Biochemist: This site mixes greasy helical side chains with lysines, arginines and glutamates, so a binder has to cover hydrocarbon without stranding charges. The target is a polymorphic toxin type 28 domain-containing protein, or possibly one domain of it.

Target sequence: MIPRGAAARREANGEVVARKPDGTPFDHIADLQQARNGLDKIRRVIERELENPGQEVTNRGLEVLMHKRDRVIYELDRMNGFLHSIGNRK

Starting minibinder: MSKEKILKDIKVKDKDGYTILFRIVKNENGNKAVYMYFLDDDGKVLAKLGLFDFDDPDEENAVLRRIVKSSLSDDQILQKMKDFLWEVLQ

The two are predicted to dock like this:
């Protein structure tokens, strides 16, 4: 499930879904893009550690990192696919 | 060579049962950094990740940099970073 995906889809169709307390519209598409960019940074951080592990990282630590990398990659693929789907409707 | 002062820690357990420690520190240069550690049941570090890099100019770093440099307390900063990651990763 893509967080706030329904709101972002409605915004891509031109709808103002919600407003901040100061009256300006939320931009749920931009929020999703920032979340995707944040996940991509985390993927890069994890991959960098896997490529050159610190001395304190054990074999169990490497397994945890690989598992979390896979989770992040899965979530990135879902987010990128969703963002592509709403950007391609126009 | 570098000494880091621990400002605050937050521990949580993820869906996979790993204990995750989010830590905000202040380094000798006066800059804040945020780390994420995966711990075993005895509290031993399995892996350490640098979540925030003040020298990275990209978009996701700029957002995290703004959070870290805000007037919020260290507890509030750390909680916001944890909540960002936890919403997507747990």
């Amino acid at each position: 499930m893509i967080p706030r995906g329904a709101a972002a889809r409605r915004e891509a169709n031109g709808e103002v879904v919600a407003r901040k307390p100061d009256g300006t519209p939320f931009d749920h598409i931009a929020d999703l893009q920032q979340a995707r960019n944040g996940l991509d940074k985390i993927r890069r951080v994890i991959e960098r550690e896997l490529e050159n592990p610190g001395q304190e990282v054990t074999n169990r630590g490497l397994e945890v990192l690989m598992h979390k990398r896979d989770r992040v990659i899965y979530e990135l693929d879902r987010m990128n696919g969703f963002l592509h789907s709403i950007g391609n409707r126009k | 060579m570098s000494k880091e002062k621990i400002l605050k820690d937050i521990k949580v357990k993820d869906k996979d049962g790993y204990t995750i420690l989010f830590r905000i520190v202040k380094n000798e240069n006066g800059n804040k950094a945020v780390y994420m550690y995966f711990l075993d049941d005895d509290g031993k570090v399995l892996a350490k990740l640098g979540l925030f890099d003040f020298d990275d100019p990209d978009e996701e770093n700029a957002v995290l940099r703004r959070i870290v440099k805000s007037s919020l307390s260290d507890d509030q900063i750390l909680q916001k970073m944890k909540d960002f990651l936890w919403e997507v990763l747990q």

Structural biologist: Every structure and every effect on binding here is a computed prediction, with nothing measured. Initially, the binder's strands lie against target Val45, Val64 and Leu65, while its helices meet the stretch from Gln34 to Ile42.

Biochemist: What do the binder substitutions L49K and F84L do?

Structural biologist: That candidate scores far below the starting parent. Binder Leu49 sat against target Val45, Ile46, Glu49 and Leu65, and Phe84 against target Ala35 and Gly38. No reliable placement remains. Burying lysine may be costly, though the smaller helix side chain could also matter.

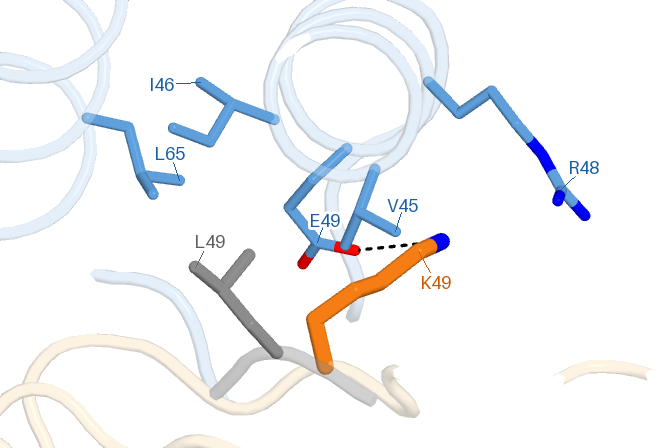
L49K beside target Val45, Ile46, Glu49 and Leu65, with the old side chain gray, the new orange and target residues blue. Dashes in these pictures mark polar contacts in a single prediction; the text follows the consensus of the predictions, so the two can differ.

Biochemist: And L89N with Q90S, at the binder's tail?

Structural biologist: This scores above the parent and replaces it. Both old residues grazed target Arg71, and neither new one holds a contact. The binder shifts, bringing its Tyr18 against target His67 and its Phe84 against target Gln34 and Asn37. The tail's contacts don't explain the gain.

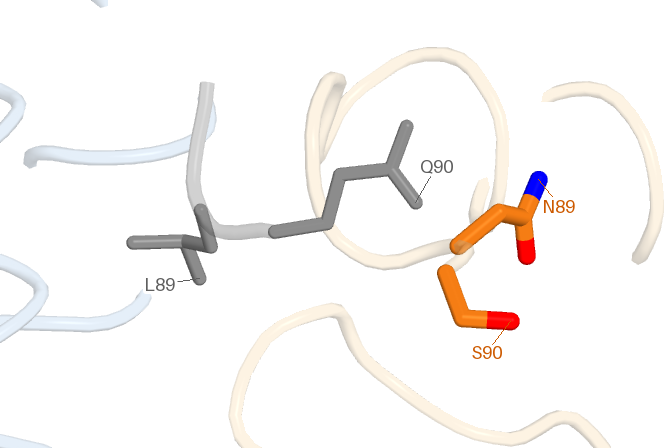
L89N and Q90S, with the old binder overlaid on the new pose.

Biochemist: What about L64F and S71G?

Structural biologist: The pair scores above the parent and is kept. Binder Leu64, in the first helix, touched target Lys41; phenylalanine also reaches Gly38, whose missing side chain may leave room for a ring. Binder Asn61 gains a hydrogen bond to target Asn37's backbone. Loop position 71 makes no stable contact either way, but neither substitution is isolated.

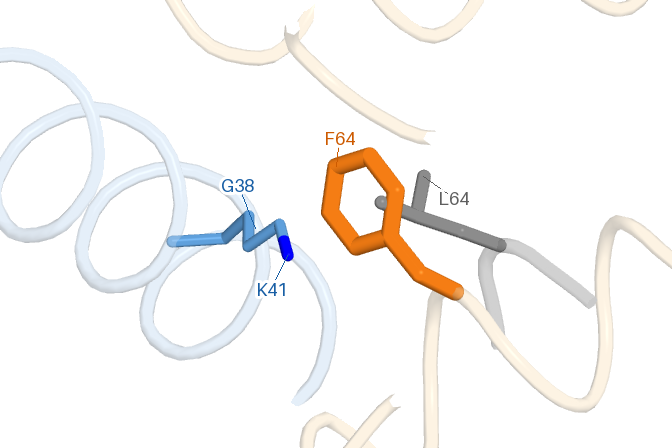
L64F beside target Gly38 and Lys41.

Biochemist: How do N61Q and E87L fare?

Structural biologist: They score far below the parent. Binder Gln61 loses that backbone bond, and Leu87 trades a salt bridge to target Arg4 for contact with target Pro3 and Leu39. Either polar loss could be responsible.

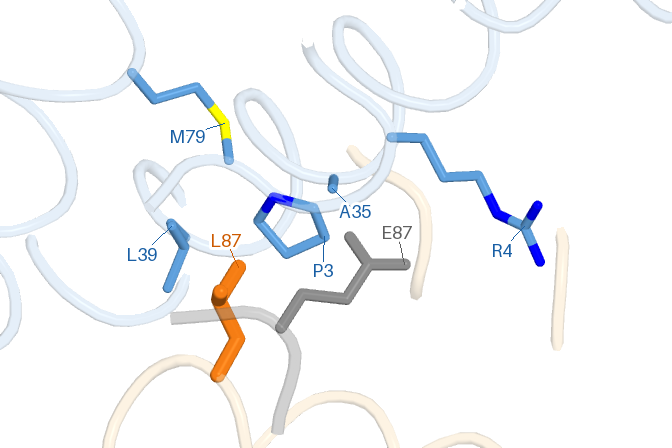
E87L with target Pro3, Arg4 and Leu39.

Biochemist: Suppose F38A, A47R and L85I come together?

Structural biologist: The candidate falls far below the parent, with no dependable pose. Binder Phe38 covered target Val64, Leu65 and Lys68, Ala47 met target Leu65, and Leu85 met target Ile42. Removing a ring and adding a bulky charge plausibly spoils this nonpolar fit.

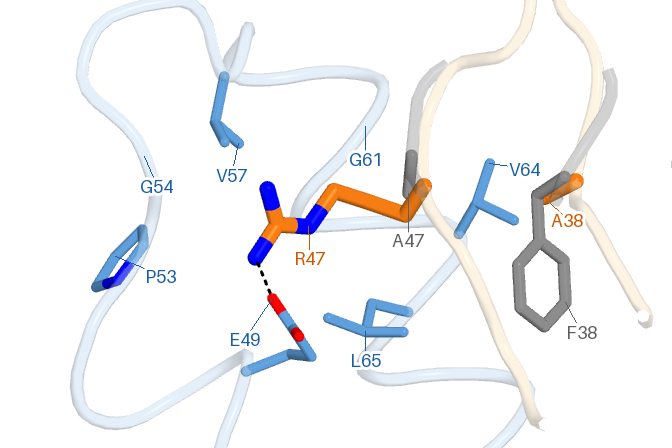
A47R and F38A near target Gly61, Val64 and Leu65.

Biochemist: What happens with L49Q and G50W on the fourth strand?

Structural biologist: They score far below the parent, and the docking becomes uncertain. Glutamine puts a polar amide where binder Leu49 met hydrocarbon, while tryptophan may crowd a spot where glycine just brushed target Val45.

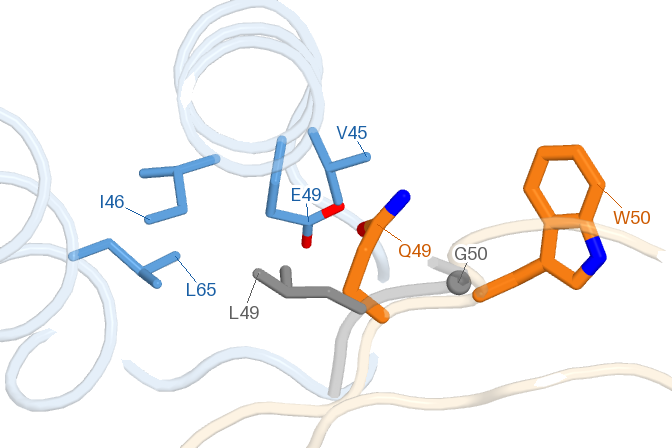
L49Q and G50W overlaid on the earlier pose, near target Val45, Ile46 and Leu65.

Biochemist: And Y18L, A47L and F84Y?

Structural biologist: Far below the parent, without a trustworthy placement. Binder Tyr18 lay against target Val64 and hydrogen-bonded to His67, a bond leucine's side chain cannot make. Added bulk at binder 47, facing target Leu65, or 84, facing target Ala35 and Gly38, might also interfere.

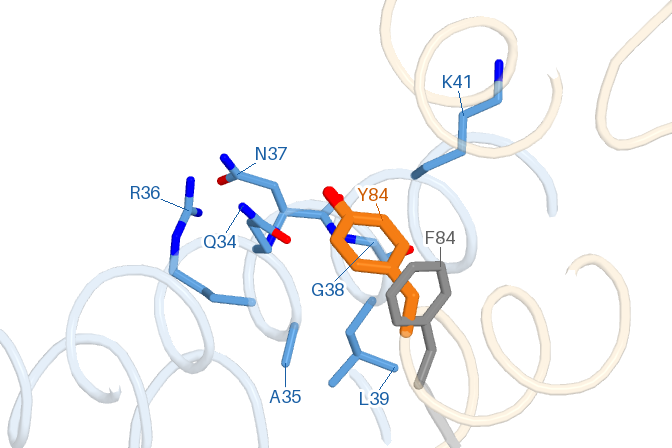
F84Y overlaid on the earlier pose, near target Ala35 and Gly38.

Biochemist: What if F84Y comes with Y18Q and F64L?

Structural biologist: That scores about level with the parent, which stays. Binder Gln18 keeps target Val64 but loses His67, Leu64 keeps only target Lys41, and Tyr84 moves to target Gln34. Tyr84 is therefore tolerable here and Tyr18's hydrogen bond seems dispensable, casting suspicion on the previous candidate's leucines.

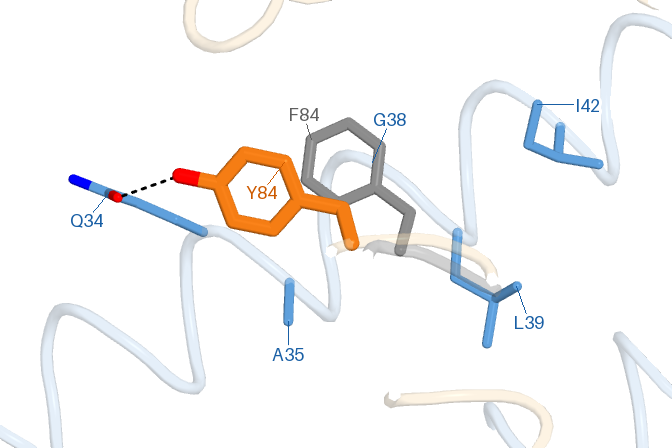
F84Y among target Gln34, Ala35 and Gly38.

Biochemist: How about L49F and L85F?

Structural biologist: This candidate scores far below the parent and cannot be placed with confidence. The binder's leucines fitted against target Val45, Ile46, Leu65 and Ile42. Both replacements stay hydrophobic, so shape probably matters at one or both positions.

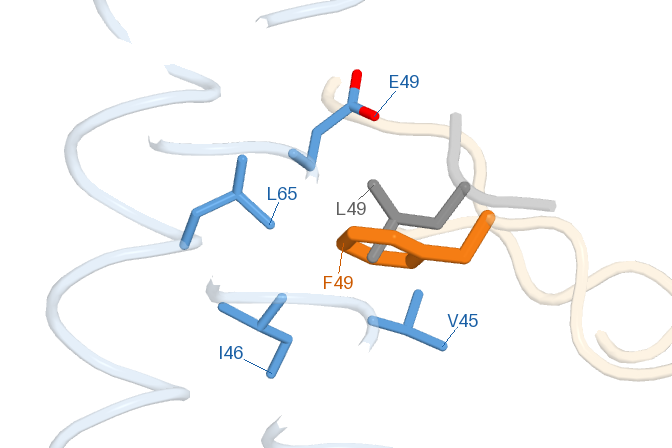
L49F beside target Val45, Ile46, Glu49 and Leu65.

Biochemist: Where do L46N, E59D and E87K land?

Structural biologist: Below the parent. Binder Asn46 keeps its contacts and adds a hydrogen bond to target Thr58. However, the shorter Asp59 loses a salt bridge to target Lys41, and Lys87 loses the one to target Arg4. Those losses may outweigh the new bond.

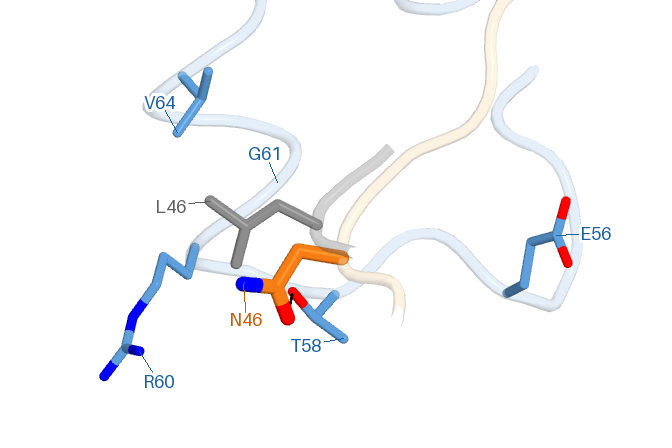
L46N with target Thr58 and Arg60.

Biochemist: What of F38R with K48I?

Structural biologist: It scores far below the parent, leaving no credible pose. Binder Lys48 only skimmed target Glu49 and Glu56. The likelier culprit is Arg38, which replaces a ring on target Val64 and Leu65 with positive charge near target Lys68.

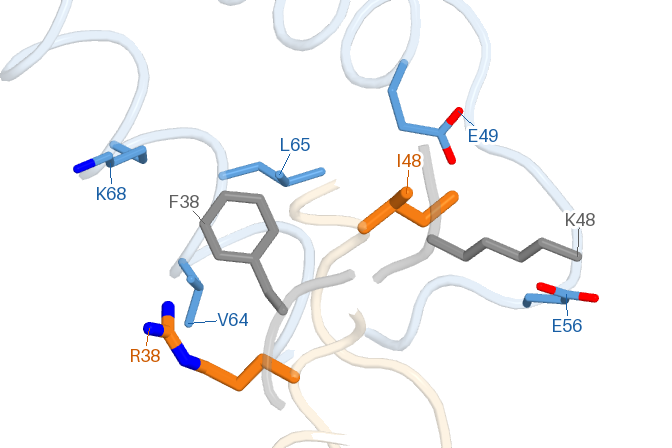
F38R and K48I overlaid on the earlier pose, near target Glu49, Val64, Leu65 and Lys68.

Biochemist: And L49S plus L51F?

Structural biologist: The score drops far below the parent's, and the arrangement is unresolved. Serine is probably too small and polar to fill binder Leu49's place. Binder Leu51 rested on target Ile42 and Val45, where a ring may fit poorly.

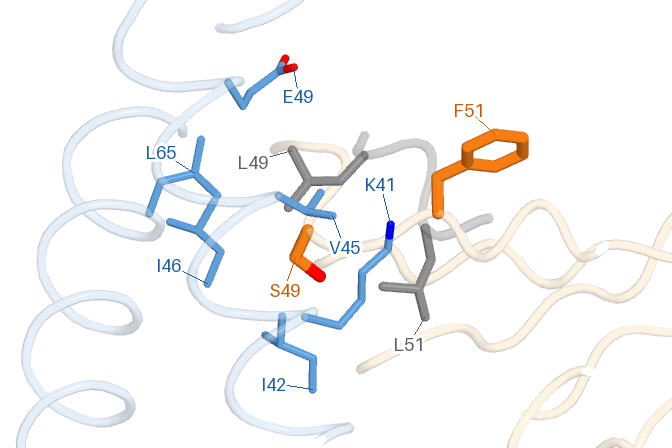
L49S and L51F near target Ile42, Val45, Ile46 and Leu65.

Biochemist: What comes of E60D, A62P and N89L?

Structural biologist: Together they score above the parent and are carried forward. None of the old residues held a contact. In a shifted pose, binder Asp60 forms a salt bridge with target Lys41, and Pro62 rests on target Asn37 and Gly38. The restored Leu89 lies against target Lys68 and hydrogen-bonds to it through its own backbone. Charge pairing and closer packing may both contribute.

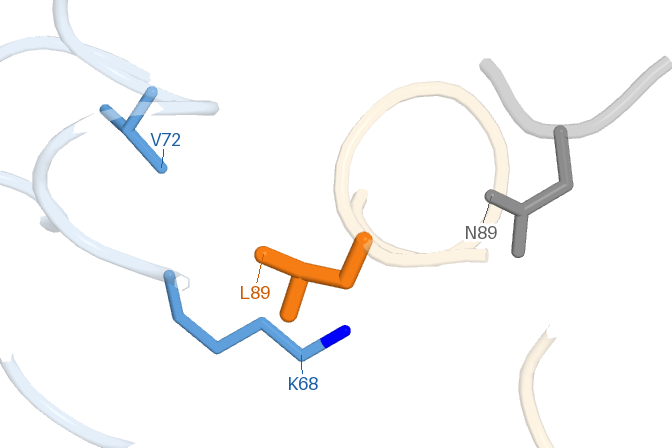
N89L near target Lys68 and Val72, with the old binder overlaid on the new pose.

Biochemist: How do F64L and F84Y behave in this parent?

Structural biologist: They score about the same, and are not kept. Binder Leu64 only grazes target Ile42, which phenylalanine pressed against. Tyr84 keeps most of the old ring's packing and adds hydrogen bonds to the target backbone at Ala35 and Leu39. Gains and losses may cancel.

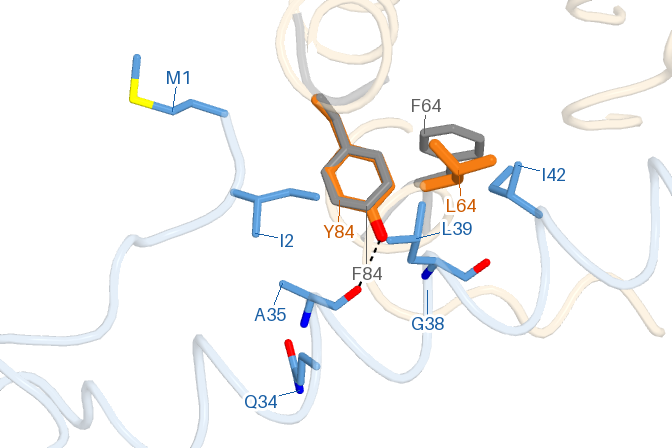
F84Y and F64L near target Ala35, Leu39 and Ile42.

Biochemist: What about D14S and L89P?

Structural biologist: That candidate scores far below the parent. Both binder positions let go of target Lys68, losing Asp14's salt bridge and Leu89's packing and backbone bond, and the pose shifts. Serine lacks the charge, and proline may distort the helix end.

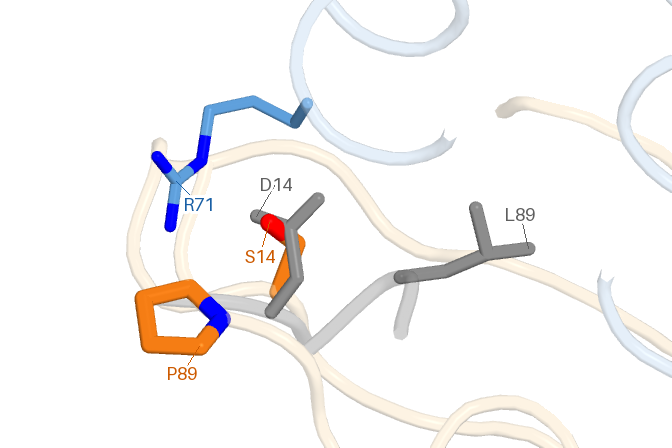
L89P and D14S with target Arg71, the old binder overlaid on the new pose.

Biochemist: And F38Y, D60E and F64K?

Structural biologist: They come out far below the parent. Binder Tyr38 retains the ring's contacts, but Glu60 loses target Lys41 and Lys64 loses target Ile42. An earlier parent carried Glu60, so lysine facing hydrocarbon is a plausible cause, though the other substitutions aren't cleared.

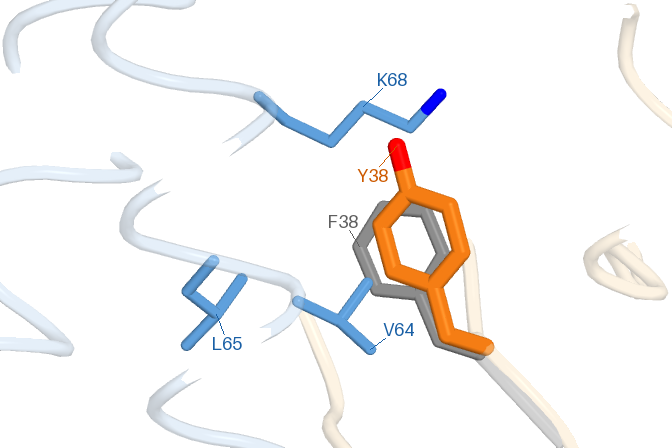
F38Y against target Val64, Leu65 and Lys68.

Biochemist: Which design is best overall?

Structural biologist: The one carrying E60D, A62P, L64F, S71G and Q90S, with position 89 back to leucine. It scores far above the start, with a confidently predicted interface.

Final sequence: MSKEKILKDIKVKDKDGYTILFRIVKNENGNKAVYMYFLDDDGKVLAKLGLFDFDDPDEDNPVFRRIVKSGLSDDQILQKMKDFLWEVLS

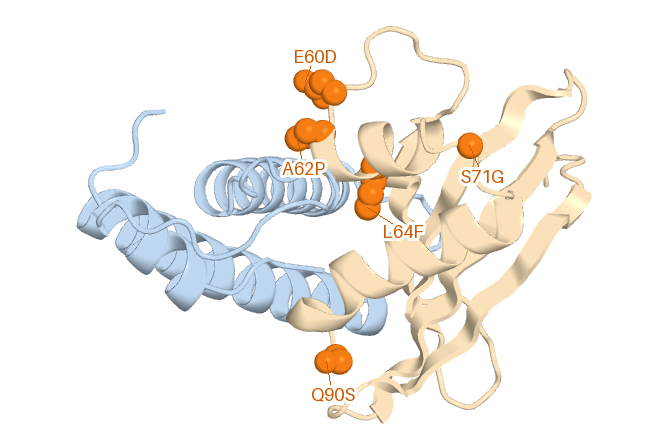
The final complex, with the target pale blue, the binder pale orange and side chains that differ from the start as orange spheres.

Biochemist: So what does this target want from a binder?

Structural biologist: The predictions favor a fitted hydrophobic center: binder Leu49 against target Val45, Ile46 and Leu65, binder Phe38 over target Val64 and Leu65, and binder Leu85 on target Ile42, with a small residue at binder 47. Binder 64 and 84 accept either two phenylalanines or leucine with tyrosine.

Around that center, they favor binder Asp14 and Asp60 pairing with target Lys68 and Lys41, binder Asn61 and Pro62 near target Gly38, and binder Glu87 by the target's amino terminus. They disfavor charge, polarity or extra bulk at binder 49, loss of the ring at 38, lysine at 64 and proline at 89. Because substitutions came in groups, each single-position preference remains an inference.